The binder covers a mostly helical face of its target, a DUF721 domain-containing protein from Acidimicrobiales, and reaches over the edge of a neighboring strand region. It is a 64-residue minibinder that lies on this face with two helices.

Target sequence: MTWESSYNKKKQPQKINTLLNSLMHKLAGTSTDEIDQIFENWVSIIGEKLAEYSRPTHIKNNCLYIQVDDSAVAKELQWRNENIIEKINTTLPNTSIKETKIRLKKEN

Starting design: HMSKKEIRKELRKLRRSLREYERDFEDYVRRNPKASKEEIKEFEKTYKRLNRKAQFVQDYINDD

The structures and outcomes here are predictions from modelling, not measurements. Whether any of these designs binds in reality is unknown.

Three regions of the target matter at the start. Near its N-terminus, the target's W3 meets Y21, F25, Y28 and E39 of the binder. Next comes an apolar stripe of target residues, I16, L19, L20, L23 and L27, covered by I7, L14, L18, L50 and V57 of the binder. Beyond it the surface turns polar. There the target's D36 forms salt bridges with binder K53 and R52, while binder F56 reaches the target's T57 and H58. Each trial below is compared with the reference, the best design so far, which at first is the starting design.

**Trial 1: E20Y + L50S + V57W**

With the mutations E20Y, L50S and V57W made together, predicted affinity falls. In the reference, E20 pairs with the target's K9, L50 packs against its P13, I16, N17 and L20, and V57 sits on its L23 and L27. The variant has no reliable modelled pose, so its new contacts cannot be read. Small, polar serine probably fills the apolar stripe less well than leucine, but the three changes are not separated. The reference stays.

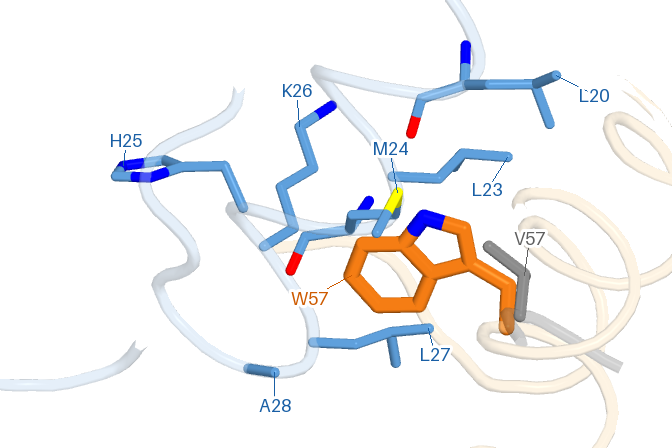
V57W, with the old side chain in gray, the new one in orange and target residues L20 to L27 and A28 in blue, laid onto the earlier design's pose. The close-ups each come from a single predicted structure, whose polar contacts are dashed; the discussion ignores those that don't recur across predictions.

**Trial 2: D24Y + D63Q**

D24Y and D63Q together leave predicted binding essentially unchanged. D24, on helix 1, hydrogen-bonds to the target's Y7; Y24 packs against the target's K9 instead. D63 has little contact before the change, and Q63 has no stable one after it. Y21, F25 and Y28 also lose their packing on the target's W3, and the contacts do not explain why this carries no predicted cost. The reference stays.

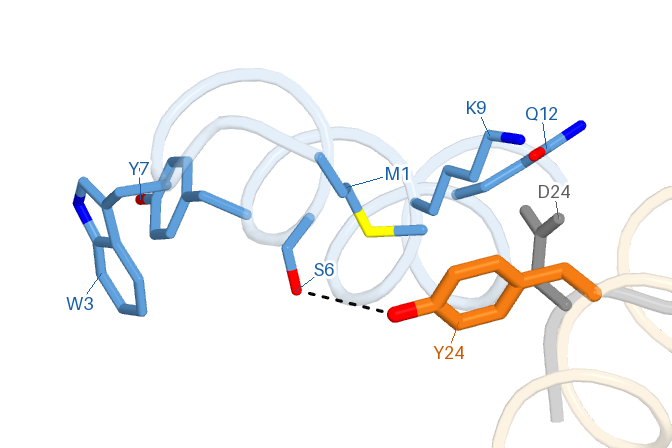
D24Y beside target residues M1, W3, S6, Y7, K9 and Q12.

**Trial 3: K53N**

K53N, a single mutation on helix 2, neither raises nor lowers computed binding appreciably. K53 forms a salt bridge with the target's D36, hydrogen-bonds to its N17 and N21, and packs on its L20 and M24. N53 is shorter and uncharged, and keeps only a hydrogen bond to D36 and packing on M24. New contacts from F56 and Y60 to the target's I59 may offset the loss. The reference stays.

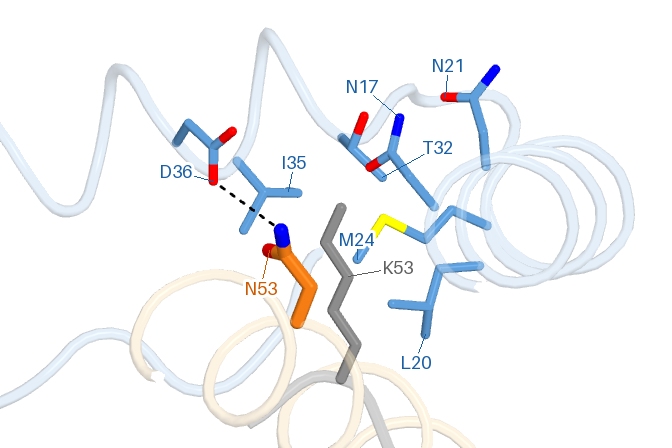
K53N among target residues N17, L20, N21, M24, T32, I35 and D36.

**Trial 4: F56L + V57W**

The pair F56L and V57W is predicted to destabilize the complex severely. F56 packs against M24, A28, T57 and H58 of the target, and V57 against its L23 and L27. No trustworthy pose emerges for the variant, so the replacement contacts are unknown. Leucine lacks the aromatic ring of phenylalanine and may cover this junction poorly, though the trial cannot divide the blame between the two positions. The reference stays.

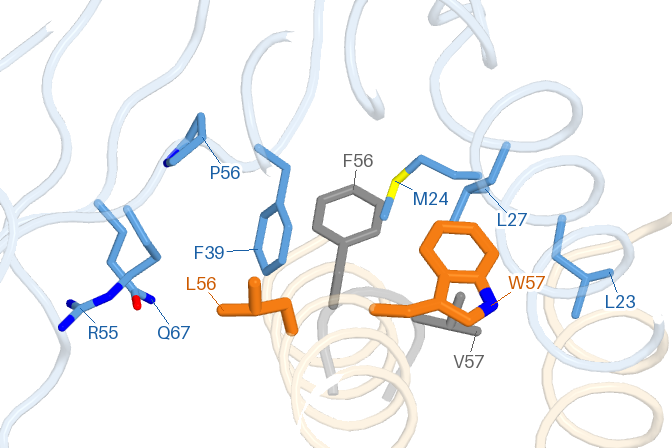
F56L and V57W near target residues L23, M24, L27, F39, R55, P56 and Q67.

**Trial 5: E39D + I61P**

E39D and I61P, both on helix 2, give predicted binding about equal to the reference. D39 reproduces every contact of E39: packing on the target's T2 and W3, and a side-chain hydrogen bond to the backbone of W3. The two residues share a charge and differ little in size, which fits this result. P61 gives up the packing of I61 on the target's L27, seemingly a minor contact. The reference stays.

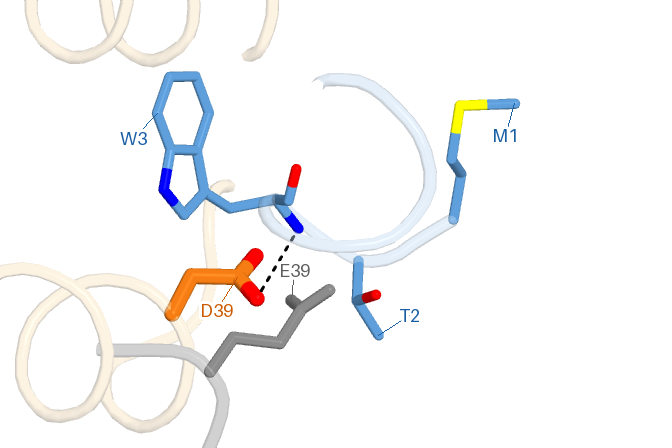
E39D beside target residues M1, T2 and W3.

**Trial 6: K53H**

K53H raises predicted affinity, and the design carrying it becomes the reference. Like K53, H53 packs on the target's L20 and M24 and hydrogen-bonds to its N17. It replaces the salt bridge to D36 with a hydrogen bond and adds packing on T32 and D36. The binder's R49 now forms a salt bridge with D36. A likely reason is that histidine combines a flat ring with polar nitrogens, which suits a site that is part apolar and part acidic.

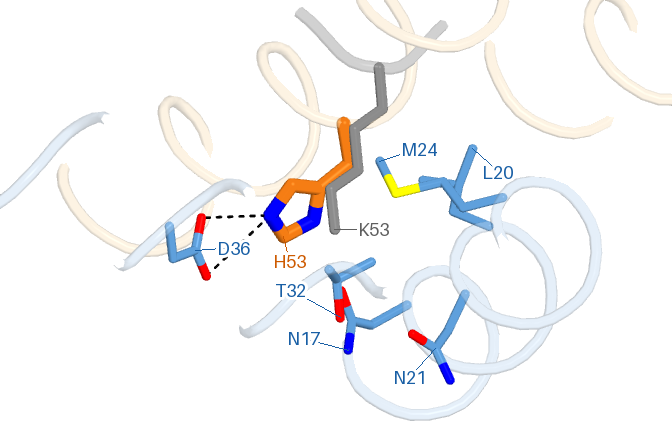
K53H among target residues N17, L20, N21, M24, T32 and D36.

**Trial 7: Y28E**

Y28E, on helix 1, makes predicted binding weaker. In the reference, the Y28 side chain hydrogen-bonds to the backbone of the target's M1 and W3 and packs on T2 and W3. E28 has only slight contact with the target's S5, S6 and Y7, and Y21 and D24 lose their packing on W3 as well. A charged side chain is probably a poor substitute for an aromatic one beside tryptophan. The K53H design remains the reference.

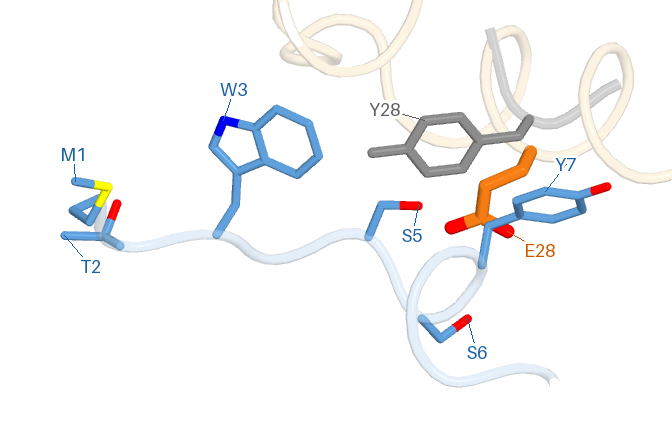
Y28E beside target residues M1, T2, W3, S5, S6 and Y7.

**Trial 8: F25L + Y28T**

Under F25L and Y28T, computed binding goes down by a large margin. F25 packs on the target's W3, whereas L25 holds no stable contact. T28 keeps only a trace of the contact Y28 makes with W3. Y21, D24 and F43 also let go of that tryptophan. Losing two aromatic rings at once plausibly leaves W3 uncovered, but the share due to each is not resolved. The reference stays.

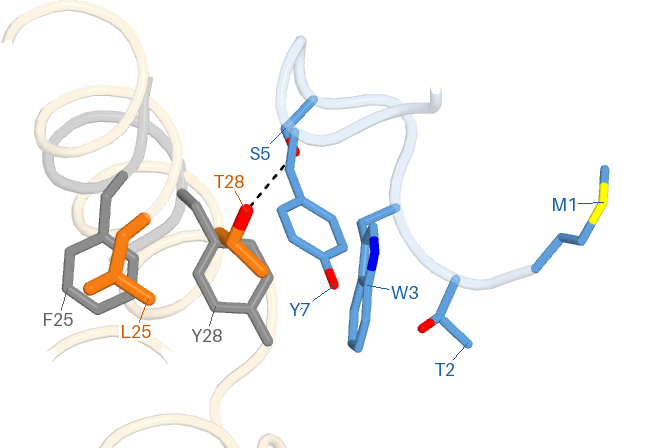
Y28T and F25L near target residues M1, T2, W3, S5 and Y7.

**Trial 9: L14N + F25W**

L14N and F25W together lower predicted affinity. L14 packs on I16, L19 and L20 of the target; N14 keeps only L20. W25 still packs on the target's W3, as F25 does. Binder E42 also comes close to the target's E4, a pairing of like charges. Polar asparagine is probably a poor match for the apolar stripe, though F25W is not tested apart from it. The reference stays.

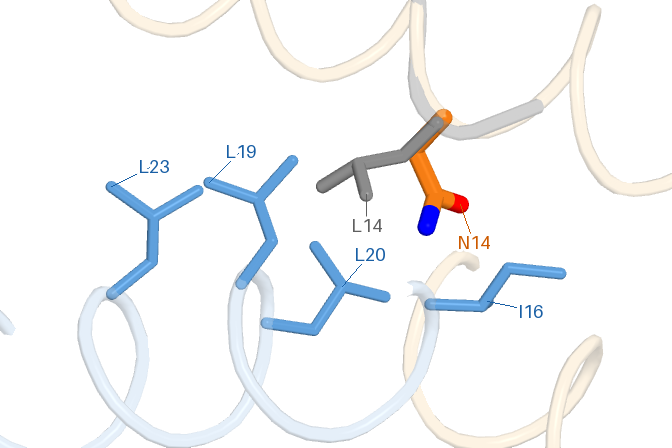
L14N facing target residues I16, L19, L20 and L23.

**Trial 10: R52P + H53L + D63N**

The triple change R52P, H53L and D63N leaves predicted binding far weaker. All three residues work in the reference: R52 with the target's D36 and F39, H53 with its N17, L20, M24, T32 and D36, and D63 with its H58, K60 and Y65. The variant's pose is too uncertain to show what replaces them. Proline within a helix tends to disrupt it, which may contribute, but no single mutation can be held responsible. The reference stays.

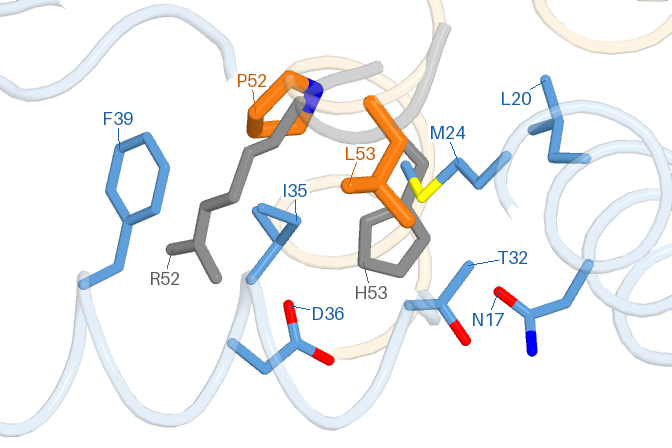
H53L and R52P, laid onto the earlier design's pose, with target residues N17, L20, M24, T32, I35, D36 and F39.

**Trial 11: S17D + Y60W**

S17D and Y60W together are predicted to stabilize the complex, and this design becomes the reference. D17 packs on the target's I16 just as S17 does. W60 keeps the side-chain hydrogen bond to the backbone of the target's L27, adds one to the backbone of I59, and packs on L27, H58 and K60. Tryptophan's larger aromatic surface may help here, but the gain belongs to the pair.

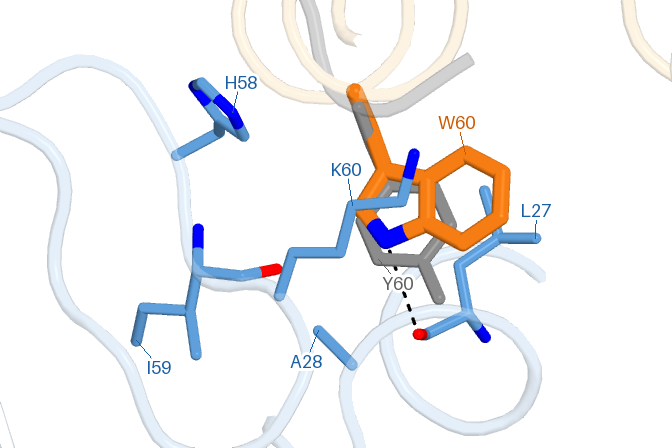
Y60W among target residues L27, A28, H58, I59 and K60.

**Trial 12: F25L + H53I**

For F25L with H53I, predicted affinity drops steeply. F25 packs on the target's W3, while H53 hydrogen-bonds to its N17 and D36 and packs on L20, M24 and T32. The variant yields no dependable pose. Isoleucine cannot hydrogen-bond through its side chain, a probable handicap beside D36, yet F25L changes at the same time and the two effects stay entangled. The reference stays.

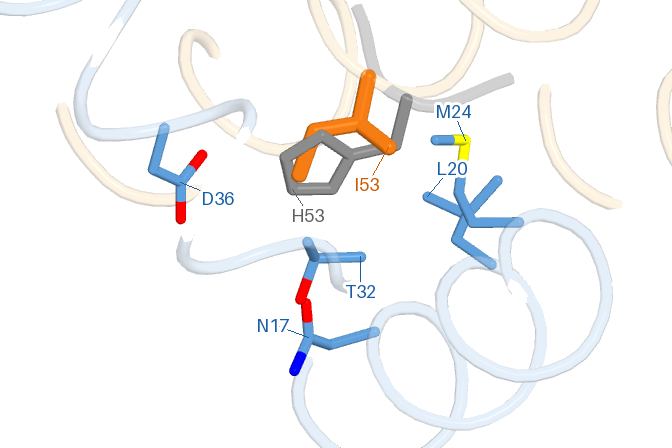
H53I beside target residues N17, L20, M24, T32 and D36.

**Trial 13: D27R**

D27R reverses a charge on helix 1, and computed binding barely moves. Neither D27 nor R27 has a stable contact with the target, which fits the flat result. The one change nearby is that Y28 now packs on the target's S6. The reference stays.

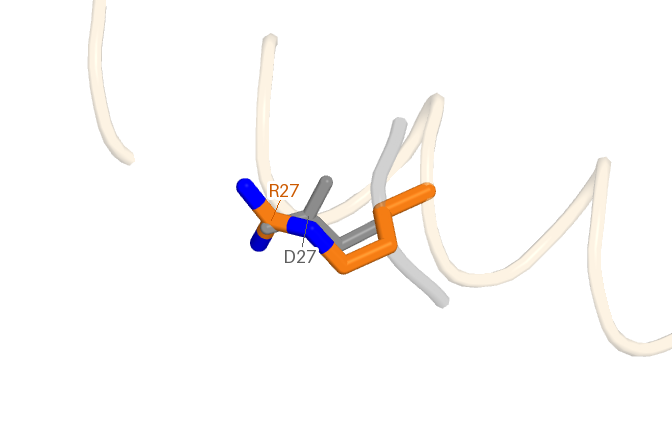
D27R, with no target residue close enough to be drawn.

**Trial 14: D24N + D59N + D63H**

With D24N, D59N and D63H in place, predicted binding is stronger, and the design becomes the reference. N24 still packs on the target's Y7 but hydrogen-bonds to Q12 instead. N59 keeps the packing of D59 on T57 and H58 and adds a side-chain hydrogen bond to the backbone of T57. H63 gives up D63's salt bridge with the target's R103, but hydrogen-bonds to R103 and H58 and packs on K60 and Y65. The new hydrogen bonds may account for the gain, which cannot be assigned to any one mutation.

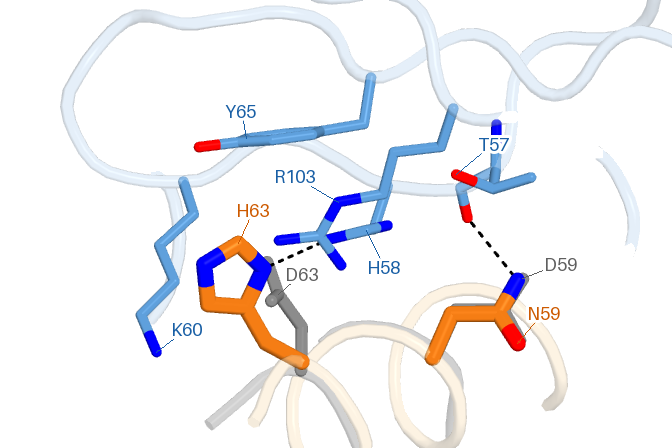
D63H and D59N near target residues T57, H58, K60, Y65 and R103.

**Trial 15: H53N + A54M**

H53N and A54M together produce no clear shift in predicted affinity. H53 packs on the target's L20, T32 and I35 and hydrogen-bonds to D36; N53 packs only on M24. M54 settles on L20, which A54 hardly reaches, and R52 regains a salt bridge with D36. These gains may balance the losses. The reference stays.

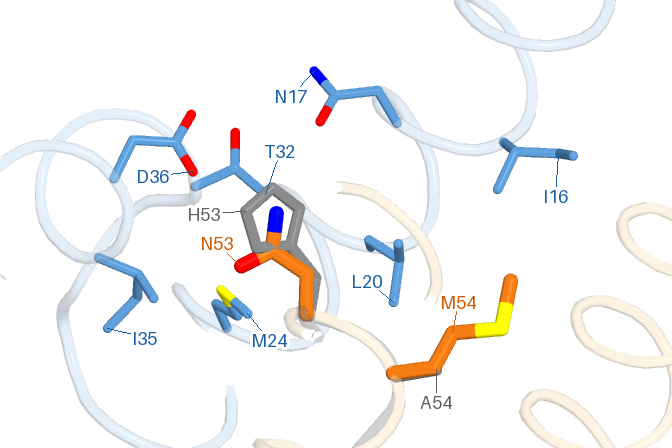
H53N and A54M among target residues I16, N17, L20, M24, T32, I35 and D36.

**Trial 16: K13G + A35V + A54M**

K13G, A35V and A54M leave predicted binding level with the reference. Positions 13 and 35 have no stable target contact before or after. M54 again packs on the target's L20, but this extra apolar contact brings no visible predicted benefit. The reference stays.

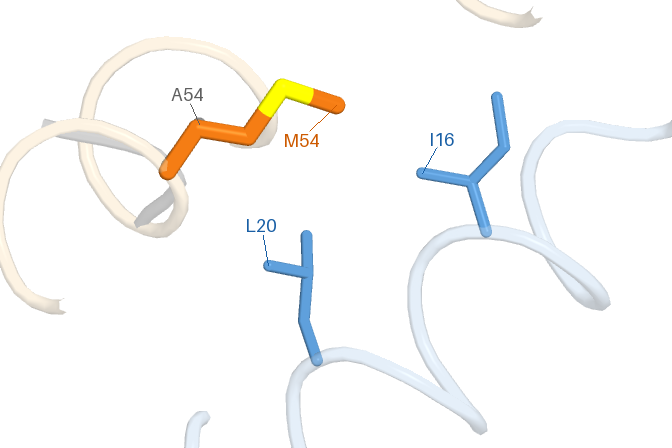
A54M beside target residues I16 and L20.

**Trial 17: H53N**

H53N alone is predicted to bind about as well as the reference. N53 keeps the hydrogen bond to the target's D36 and the packing on L20, trades T32 and I35 for M24, and R52 again forms a salt bridge with D36. Both side chains are polar and can hydrogen-bond to D36, which fits the near-equal outcome. The reference stays.

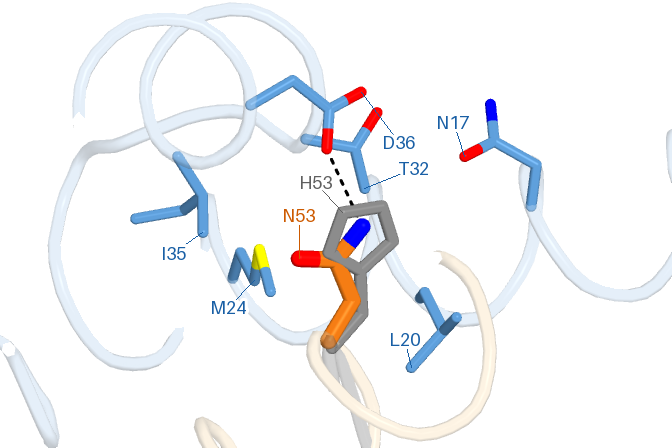
H53N among target residues N17, L20, M24, T32, I35 and D36.

**What this target wants from a binder**

The best design overall is the one from trial 14, with S17D, D24N, K53H, D59N, Y60W and D63H. Its predicted affinity is far above that of the starting design.

Final design: HMSKKEIRKELRKLRRDLREYERNFEDYVRRNPKASKEEIKEFEKTYKRLNRHAQFVQNWINHD

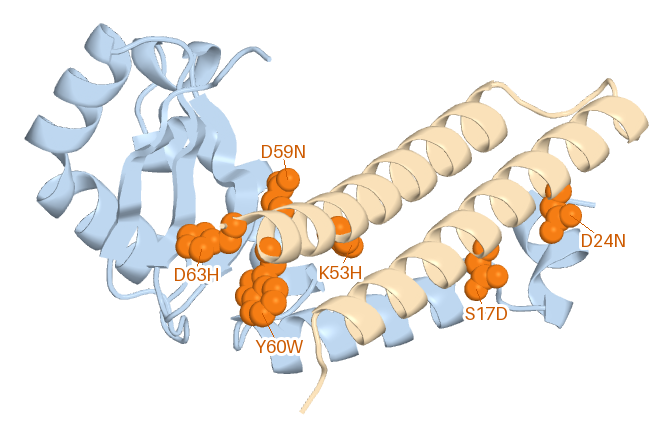
The whole final complex, with the target in pale blue, the binder in pale orange and the side chains that differ from the start as orange spheres.

The predictions favor aromatic cover over the target's W3. Position 28 gives the clearest evidence, since Y28E alone weakens predicted binding. Tyrosine there offers both a ring and hydrogen bonds to the target's backbone. Phenylalanine is the safe choice at 25: leucine appears only in combinations that fall sharply, and tryptophan only in one that falls. Some doubt remains, because D24Y + D63Q loses much of the W3 packing at no predicted cost.

Along the stripe from I16 to L27, the predictions favor keeping leucine at 14 and 50 and valine at 57. Asparagine, serine and tryptophan at these respective positions occur only in weaker combinations, so the case against each is suggestive. Phenylalanine at 56 deserves the same caution.

Facing D36, position 53 wants a polar side chain that can hydrogen-bond. Histidine improves on lysine, and asparagine roughly matches whichever residue it replaces. Leucine and isoleucine are best avoided, though both were tried only alongside other changes.

At the far end of helix 2, tryptophan at 60, asparagine at 59 and histidine at 63 suit the mixed polar and aromatic surface around H58, K60, Y65 and R103, with the credit shared among mutations made together. Proline is a risk at 52, within the helix, but is tolerated at 61, near its end. Changes at 13, 27 and 35, which do not touch the target, offer little to gain.